Student: The site on ribonuclease VapC from Actinomycetes mixes greasy helical surfaces with charged side chains and exposed loop backbone. How does a minibinder satisfy all three?

Target: MTLVDVGVWLAAVWGKHQHHEVAATWIDEHPGNLLFCRVTQTGLLRLLSNPSVMGSDVVTRSGAWRVFDQLLEDERISWVDEPMELEGVFRAVSAREDNSHKLWTDDYLAAFAQTASVELATLDRKLAARYPSVQVVTLGTGAH

Starting binder: GEAYRAYVRSLRRRLHLMLIVPVARLGSNEAVEEYLEELLESYREDPDYEPIKEYFEEFLEEHKRRQ

Computed backbone of the complex, before any changes:
């Protein structure tokens, strides 16, 4: 079971994304279940409806829901609710003495994956080192 | 054989992902059908043309059922 980061979902569904081939191939070849949570679901809906991200391929908010629904036609893909114990883990990874405002979503997803005992898949090469208690699958390492 | 069926299953998954955003942007069954016809034409020399055509026909039929 693998919680999939928004960046991977966007790359997989959007053929013009620079990492489309990597993400689509990884999704296709994945042997287990692929998970959304509320944060990754809303993140994908937001990005798909943002013209600064999608350019001429931008969809309406209704269109973004159609994208999500089409993804869930794959029986391996499902949405999962937040685990009860998540807040304690989320606070432990995120209550730091800095102002790195871009880490909130990463910290949340790492805490989710840790608490639910699932992998976390991402295109961001920095996550594995940042969250050593989480089994991070980093896409796009095709150099080897 | 089993290898060919696995290959076709993989091909269909990749085609599904490719179609999701463009189809979600289109408003009507006619627009989706026209899009798929034009896209299928670009595959006419592809050795996988027949399974691609079959999948596009199934996709369109399913799309119409949801309208």

Tutor: Mostly through its first helix, in the starting model. Every structure and binding verdict here is computed, with no experiment behind it. Each variant is compared with the baseline, the best design so far.

Student: Is the binder's L17V variant predicted to bind less or more avidly?

Tutor: Less avidly. Leu17 rests against the target's Ala24 and Ile27, and the shorter valine may not reach them, though its complex is too uncertain to tell.

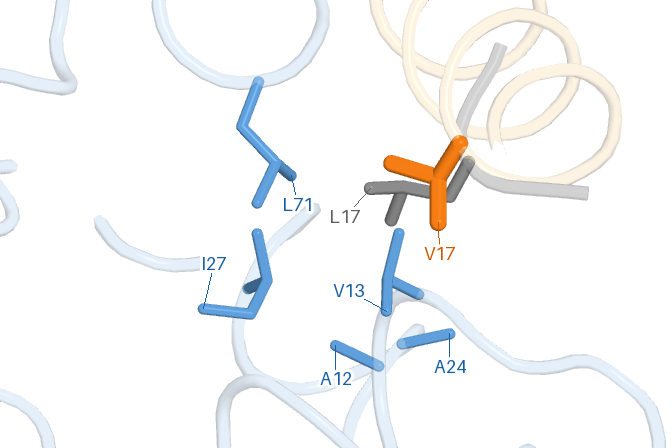
L17V near target Ala24 and Ile27, with the old side chain gray, the new orange and target residues blue. Each close-up shows one of several predicted models, with close polar atoms joined by dashes; the discussion ignores those that don't recur across predictions.

Student: Does R14H with R25F represent a predicted improvement?

Tutor: No, a large regression. Binder Arg14 only grazes the target, while Arg25 hydrogen-bonds to the backbone of target Ser56, Asp57 and Val58. Phenylalanine's side chain cannot do that, but no reliable placement emerges, and either substitution could be responsible.

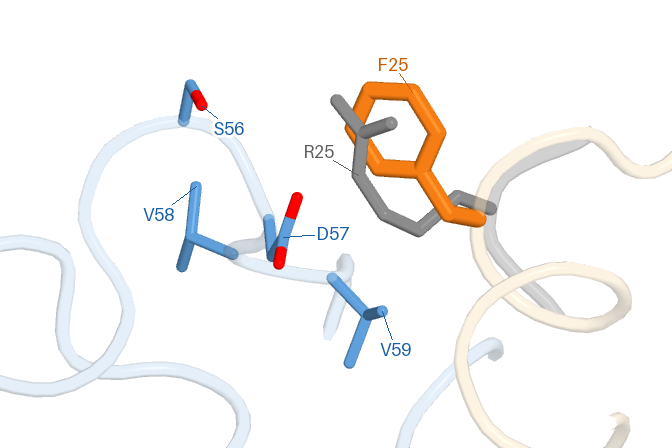
R25F beside target Ser56 through Val59.

Student: Should H16K go into affinity maturation?

Tutor: Yes; it boosts predicted binding and enters the baseline. Lysine keeps histidine's contacts with target Gln70, including a backbone hydrogen bond, and adds a salt bridge to Glu73, probably thanks to its reach and positive charge. Binder Arg66 also gains a hydrogen bond to Gln70.

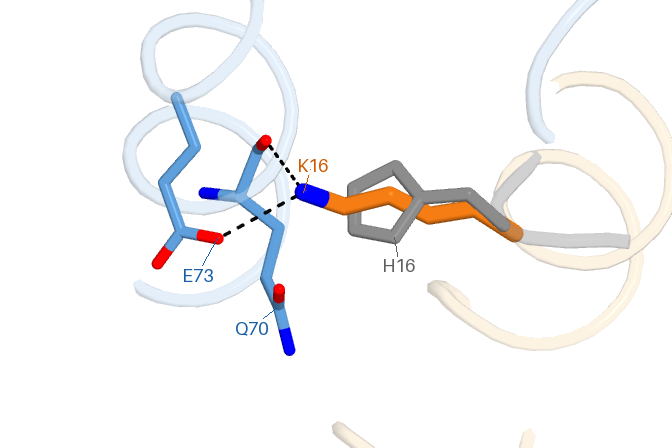
H16K with target Gln70 and Glu73.

Student: True or false: P22R with R25A would boost predicted affinity.

Tutor: True, greatly, and both carry forward. Binder Pro22 has no lasting contact, whereas arginine forms a salt bridge with target Asp57, despite the target's Lys16 nearby. Ala25 gives up the backbone hydrogen bonds but still touches Asp57. Binder Ile20 and Val21 gain hydrophobic contacts while binder Ala24 loses its hold, suggesting that the helix settles differently. Neither substitution can take sole credit.

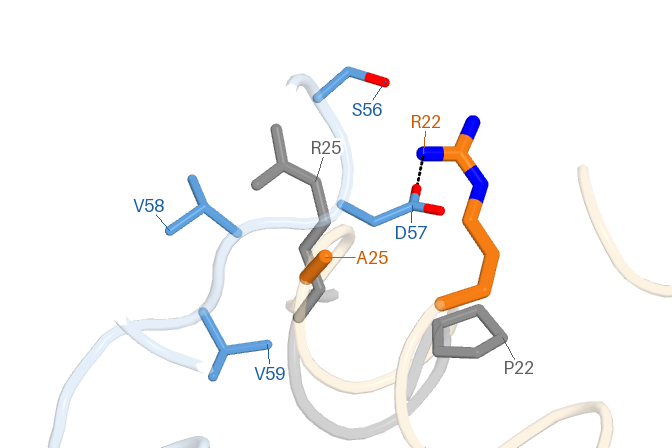
P22R and R25A along target Ser56 through Val59.

Student: Does V21F with A24M bind less well in the model?

Tutor: Yes, far less well. Binder Val21 nestles among target Val13, Leu48 and Val67, and binder Ala24 skims Gly63. Larger side chains may crowd this space, although the variant yields no trustworthy arrangement to inspect.

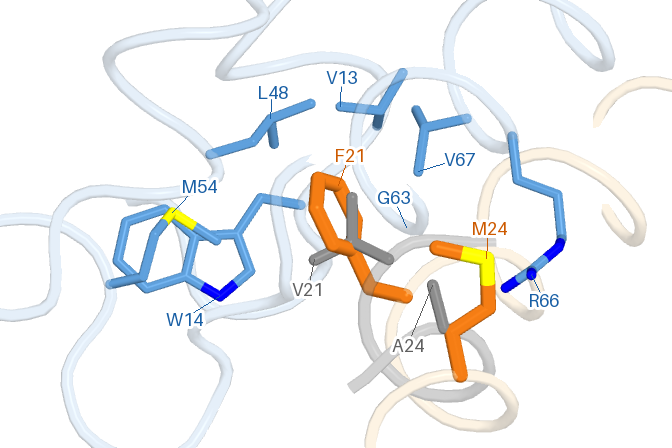
V21F and A24M near target Val13, Leu48, Gly63 and Val67.

Student: Is M18L with R22Q expected to bind less or more avidly?

Tutor: About equally, so the baseline stays. Leucine, like methionine, just brushes target Gly15 and His20. Glutamine trades the Asp57 salt bridge for a hydrogen bond, so a neutral partner there appears adequate.

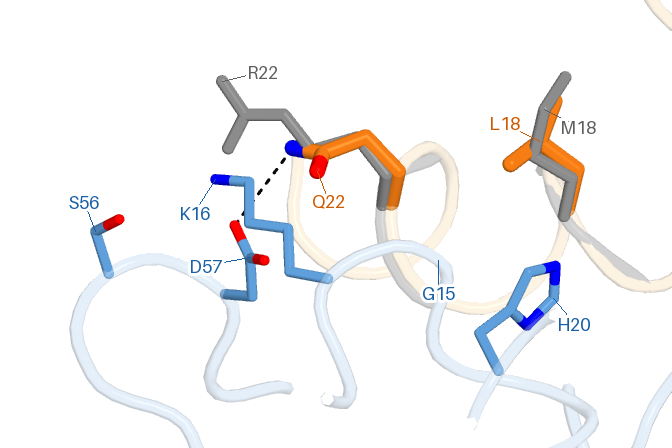
M18L and R22Q with target Gly15, His20 and Asp57.

Student: Is S10A with R13K a predicted improvement?

Tutor: No, a severe regression. Alanine loses serine's hydrogen bond to target Asp28. Lysine retains neither arginine's salt bridge to Asp28 nor its bond to that residue's backbone, yet remains near the target's positive Arg76. Binder Arg14 also leaves Asp28 for Glu21, Ala24 and Thr25. Positive charge alone apparently cannot preserve this network.

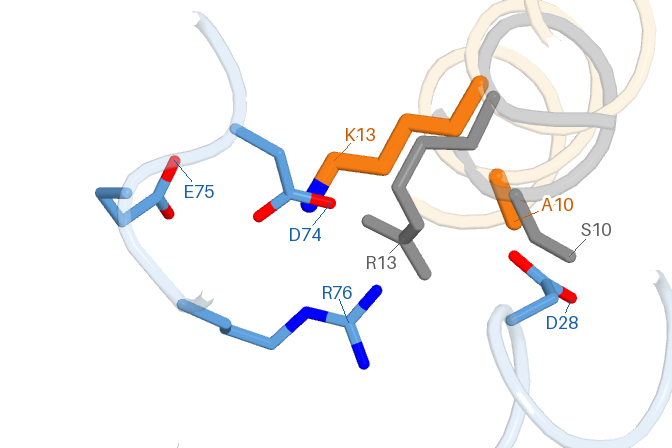
S10A and R13K near target Asp28 and Arg76.

Student: Should M18E go forward?

Tutor: No; it undermines predicted binding. Both side chains make only glancing contact with target Gly15 and His20, so the contacts do not explain it. Partly shielding an unpaired charge from water is one possible cost.

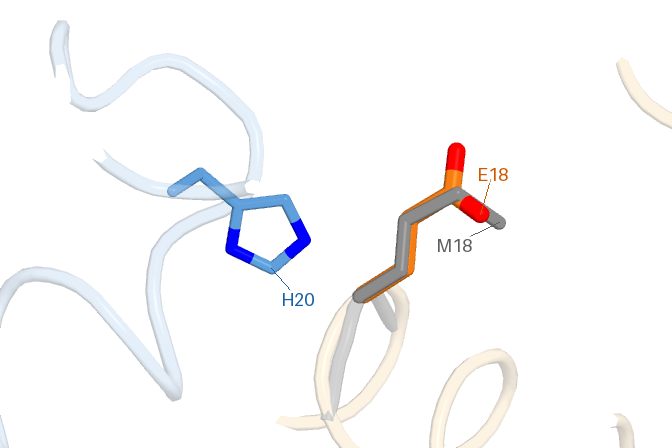
M18E beside target His20.

Student: True or false: P51I with K53R would raise computed affinity.

Tutor: False; it stays about level, and neither is kept. Both positions lie in the binder's third helix and make no persistent target contact before or after.

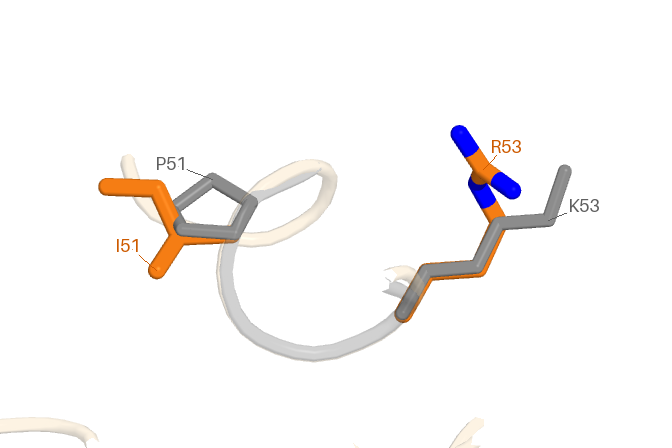
P51I and K53R, with no target residue close enough to draw.

Student: Is R13E with L17M predicted to bind less well?

Tutor: Yes, less well. Glutamate abandons target Asp28 and sits near Asp74, where like charges probably repel, and binder Arg14 loses its Asp28 salt bridge too. Meanwhile, Met17 touches target Ala12 and Leu71 in place of Ala24 and Ile27, which may also matter.

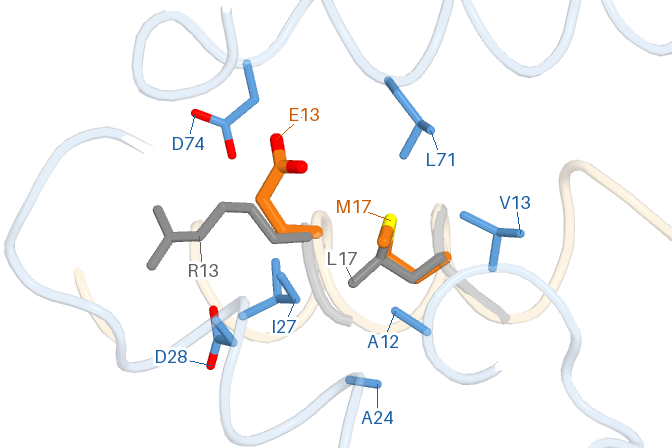
R13E and L17M with target Ala12, Ile27, Asp28, Leu71 and Asp74.

Student: Would K16T with R66S bind less or more avidly in the model?

Tutor: Less avidly. Binder Lys16 and Arg66 each hydrogen-bond to target Gln70 and pair with Glu73. Threonine and serine, short and uncharged, hold neither, which plausibly explains the decline. Binder Val21 also slips off target Leu48.

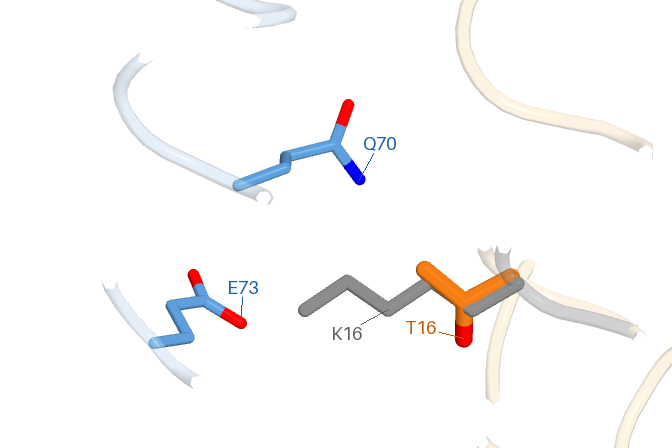
K16T beside target Gln70 and Glu73.

Student: Does L19I with F59Y improve predicted binding?

Tutor: Yes, and both join the baseline. Phe59, on the binder's third helix, hardly meets target Gln70, but tyrosine's hydroxyl allows a hydrogen bond to it. Position 19 stays clear of the target, and binder Val21 loses contact with Leu48. The new bond is the likelier cause, though an indirect effect of Ile19 remains possible.

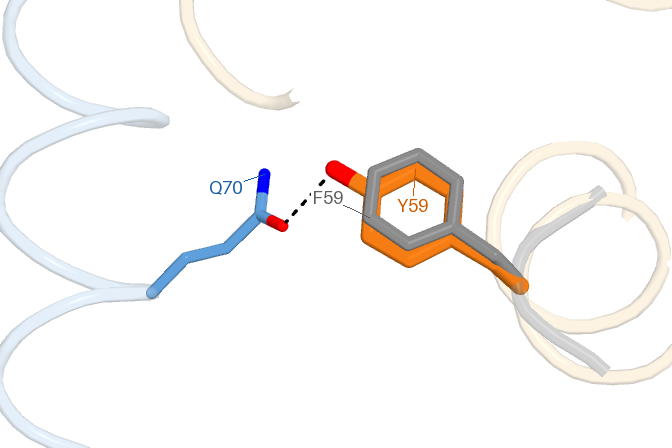
F59Y with target Gln70.

Student: Should M18V with R22N go into affinity maturation?

Tutor: No; the pair weakens predicted binding. Valine keeps only a faint touch on target His20, and asparagine scarcely reaches Asp57. Being shorter than arginine or glutamine, it may be unable to span the gap. Binder Val21 also loses target Trp14, despite new contacts from binder Arg14 and Ile20.

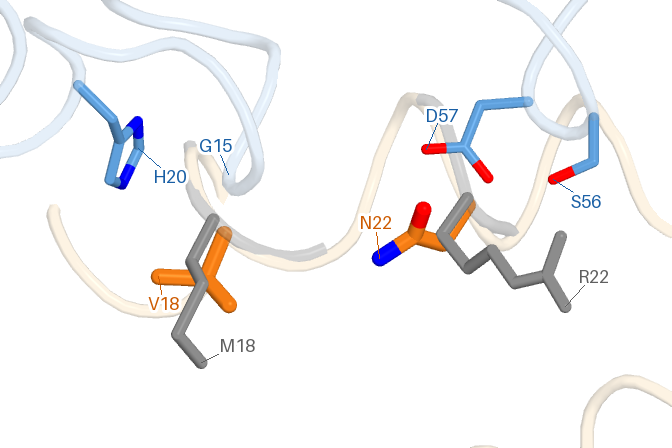
M18V and R22N near target Gly15, His20 and Asp57.

Student: True or false: R13N with I20W would lift expected affinity.

Tutor: False; it falls sharply. The pair removes the arginine that grips target Asp28 and puts a bulky ring where binder Ile20 fits against target Val13, Val67 and Leu71. Either could be disruptive, but the modelled binder finds no dependable position.

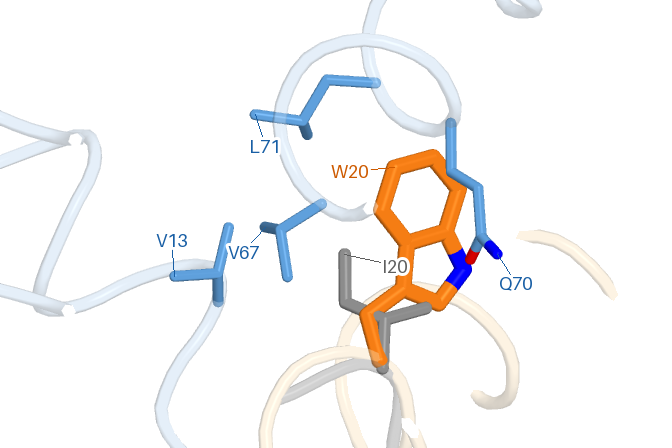
I20W among target Val13, Val67 and Leu71.

Student: Is I20A with A24P computed to bind less well?

Tutor: Yes, much less well. Ala20 keeps target Val13 but loses Val67 and Leu71, probably leaving a hydrophobic gap. Pro24 still touches target Gly63, though proline can distort a helix. Binder Val21 trades Val67 for Met54, and new backbone hydrogen bonds to target Val13 and Gly15 evidently fail to compensate.

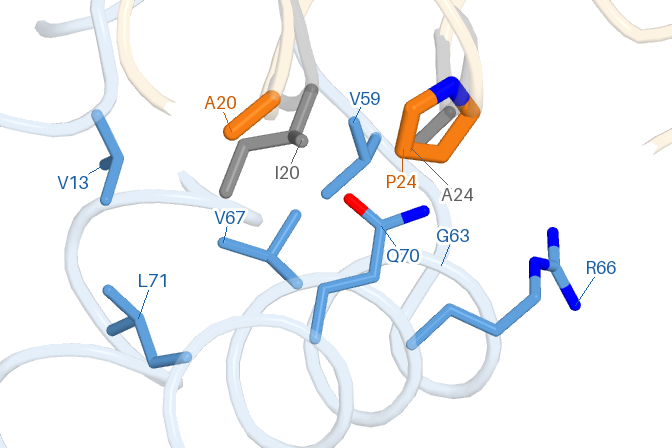
I20A and A24P with target Val13, Gly63, Val67 and Leu71.

Student: Is V21L with R22S predicted to bind less or more avidly?

Tutor: Far less avidly. Leucine keeps target Trp14 but exchanges Val13 and Val67 for Val59, suggesting that it fits valine's niche poorly. Serine lets go of target Asp57, as does binder Ala25. A few gains elsewhere do not offset this, and the two substitutions' effects cannot be separated.

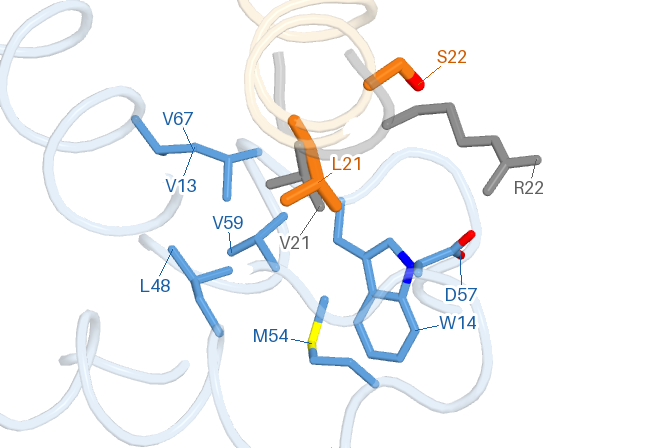
V21L and R22S near target Val13, Trp14, Asp57, Val59 and Val67.

Student: Which design comes out best, and what does this target want?

Tutor: The one carrying H16K, L19I, P22R, R25A and F59Y. It has a confidently modelled interface and is predicted to bind far better than the start.

Final binder: GEAYRAYVRSLRRRLKLMIIVRVAALGSNEAVEEYLEELLESYREDPDYEPIKEYFEEYLEEHKRRQ

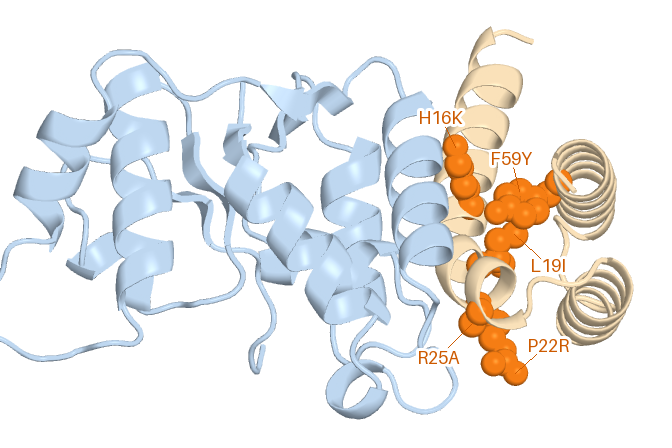
The final complex, with the target pale blue, the binder pale orange and side chains that differ from the start as orange spheres.

Tutor: The predictions favor a centre of medium-sized hydrophobic side chains: binder Leu17 against target Ala24 and Ile27, and binder Ile20 and Val21 against the patch formed by Val13, Trp14, Val67 and Leu71. Alanine suits binder positions 24 and 25.

Around that centre, they favor polar groups that reach their partners. Binder Ser10, Arg13 and Arg14 surround target Asp28. Binder Lys16 and Arg66 supply positive charge to Glu73, while Lys16 and Tyr59 hydrogen-bond to Gln70. Target Asp57 seems to want a long donor, arginine or glutamine, at binder position 22.

They argue against shrinking binder residues 17 or 20, enlarging 20, 21 or 24, proline at 24, acids at 13 or 18, and short polar replacements at 13, 16, 22 or 66. Most of these warnings rest on paired substitutions, so the share of each position remains uncertain.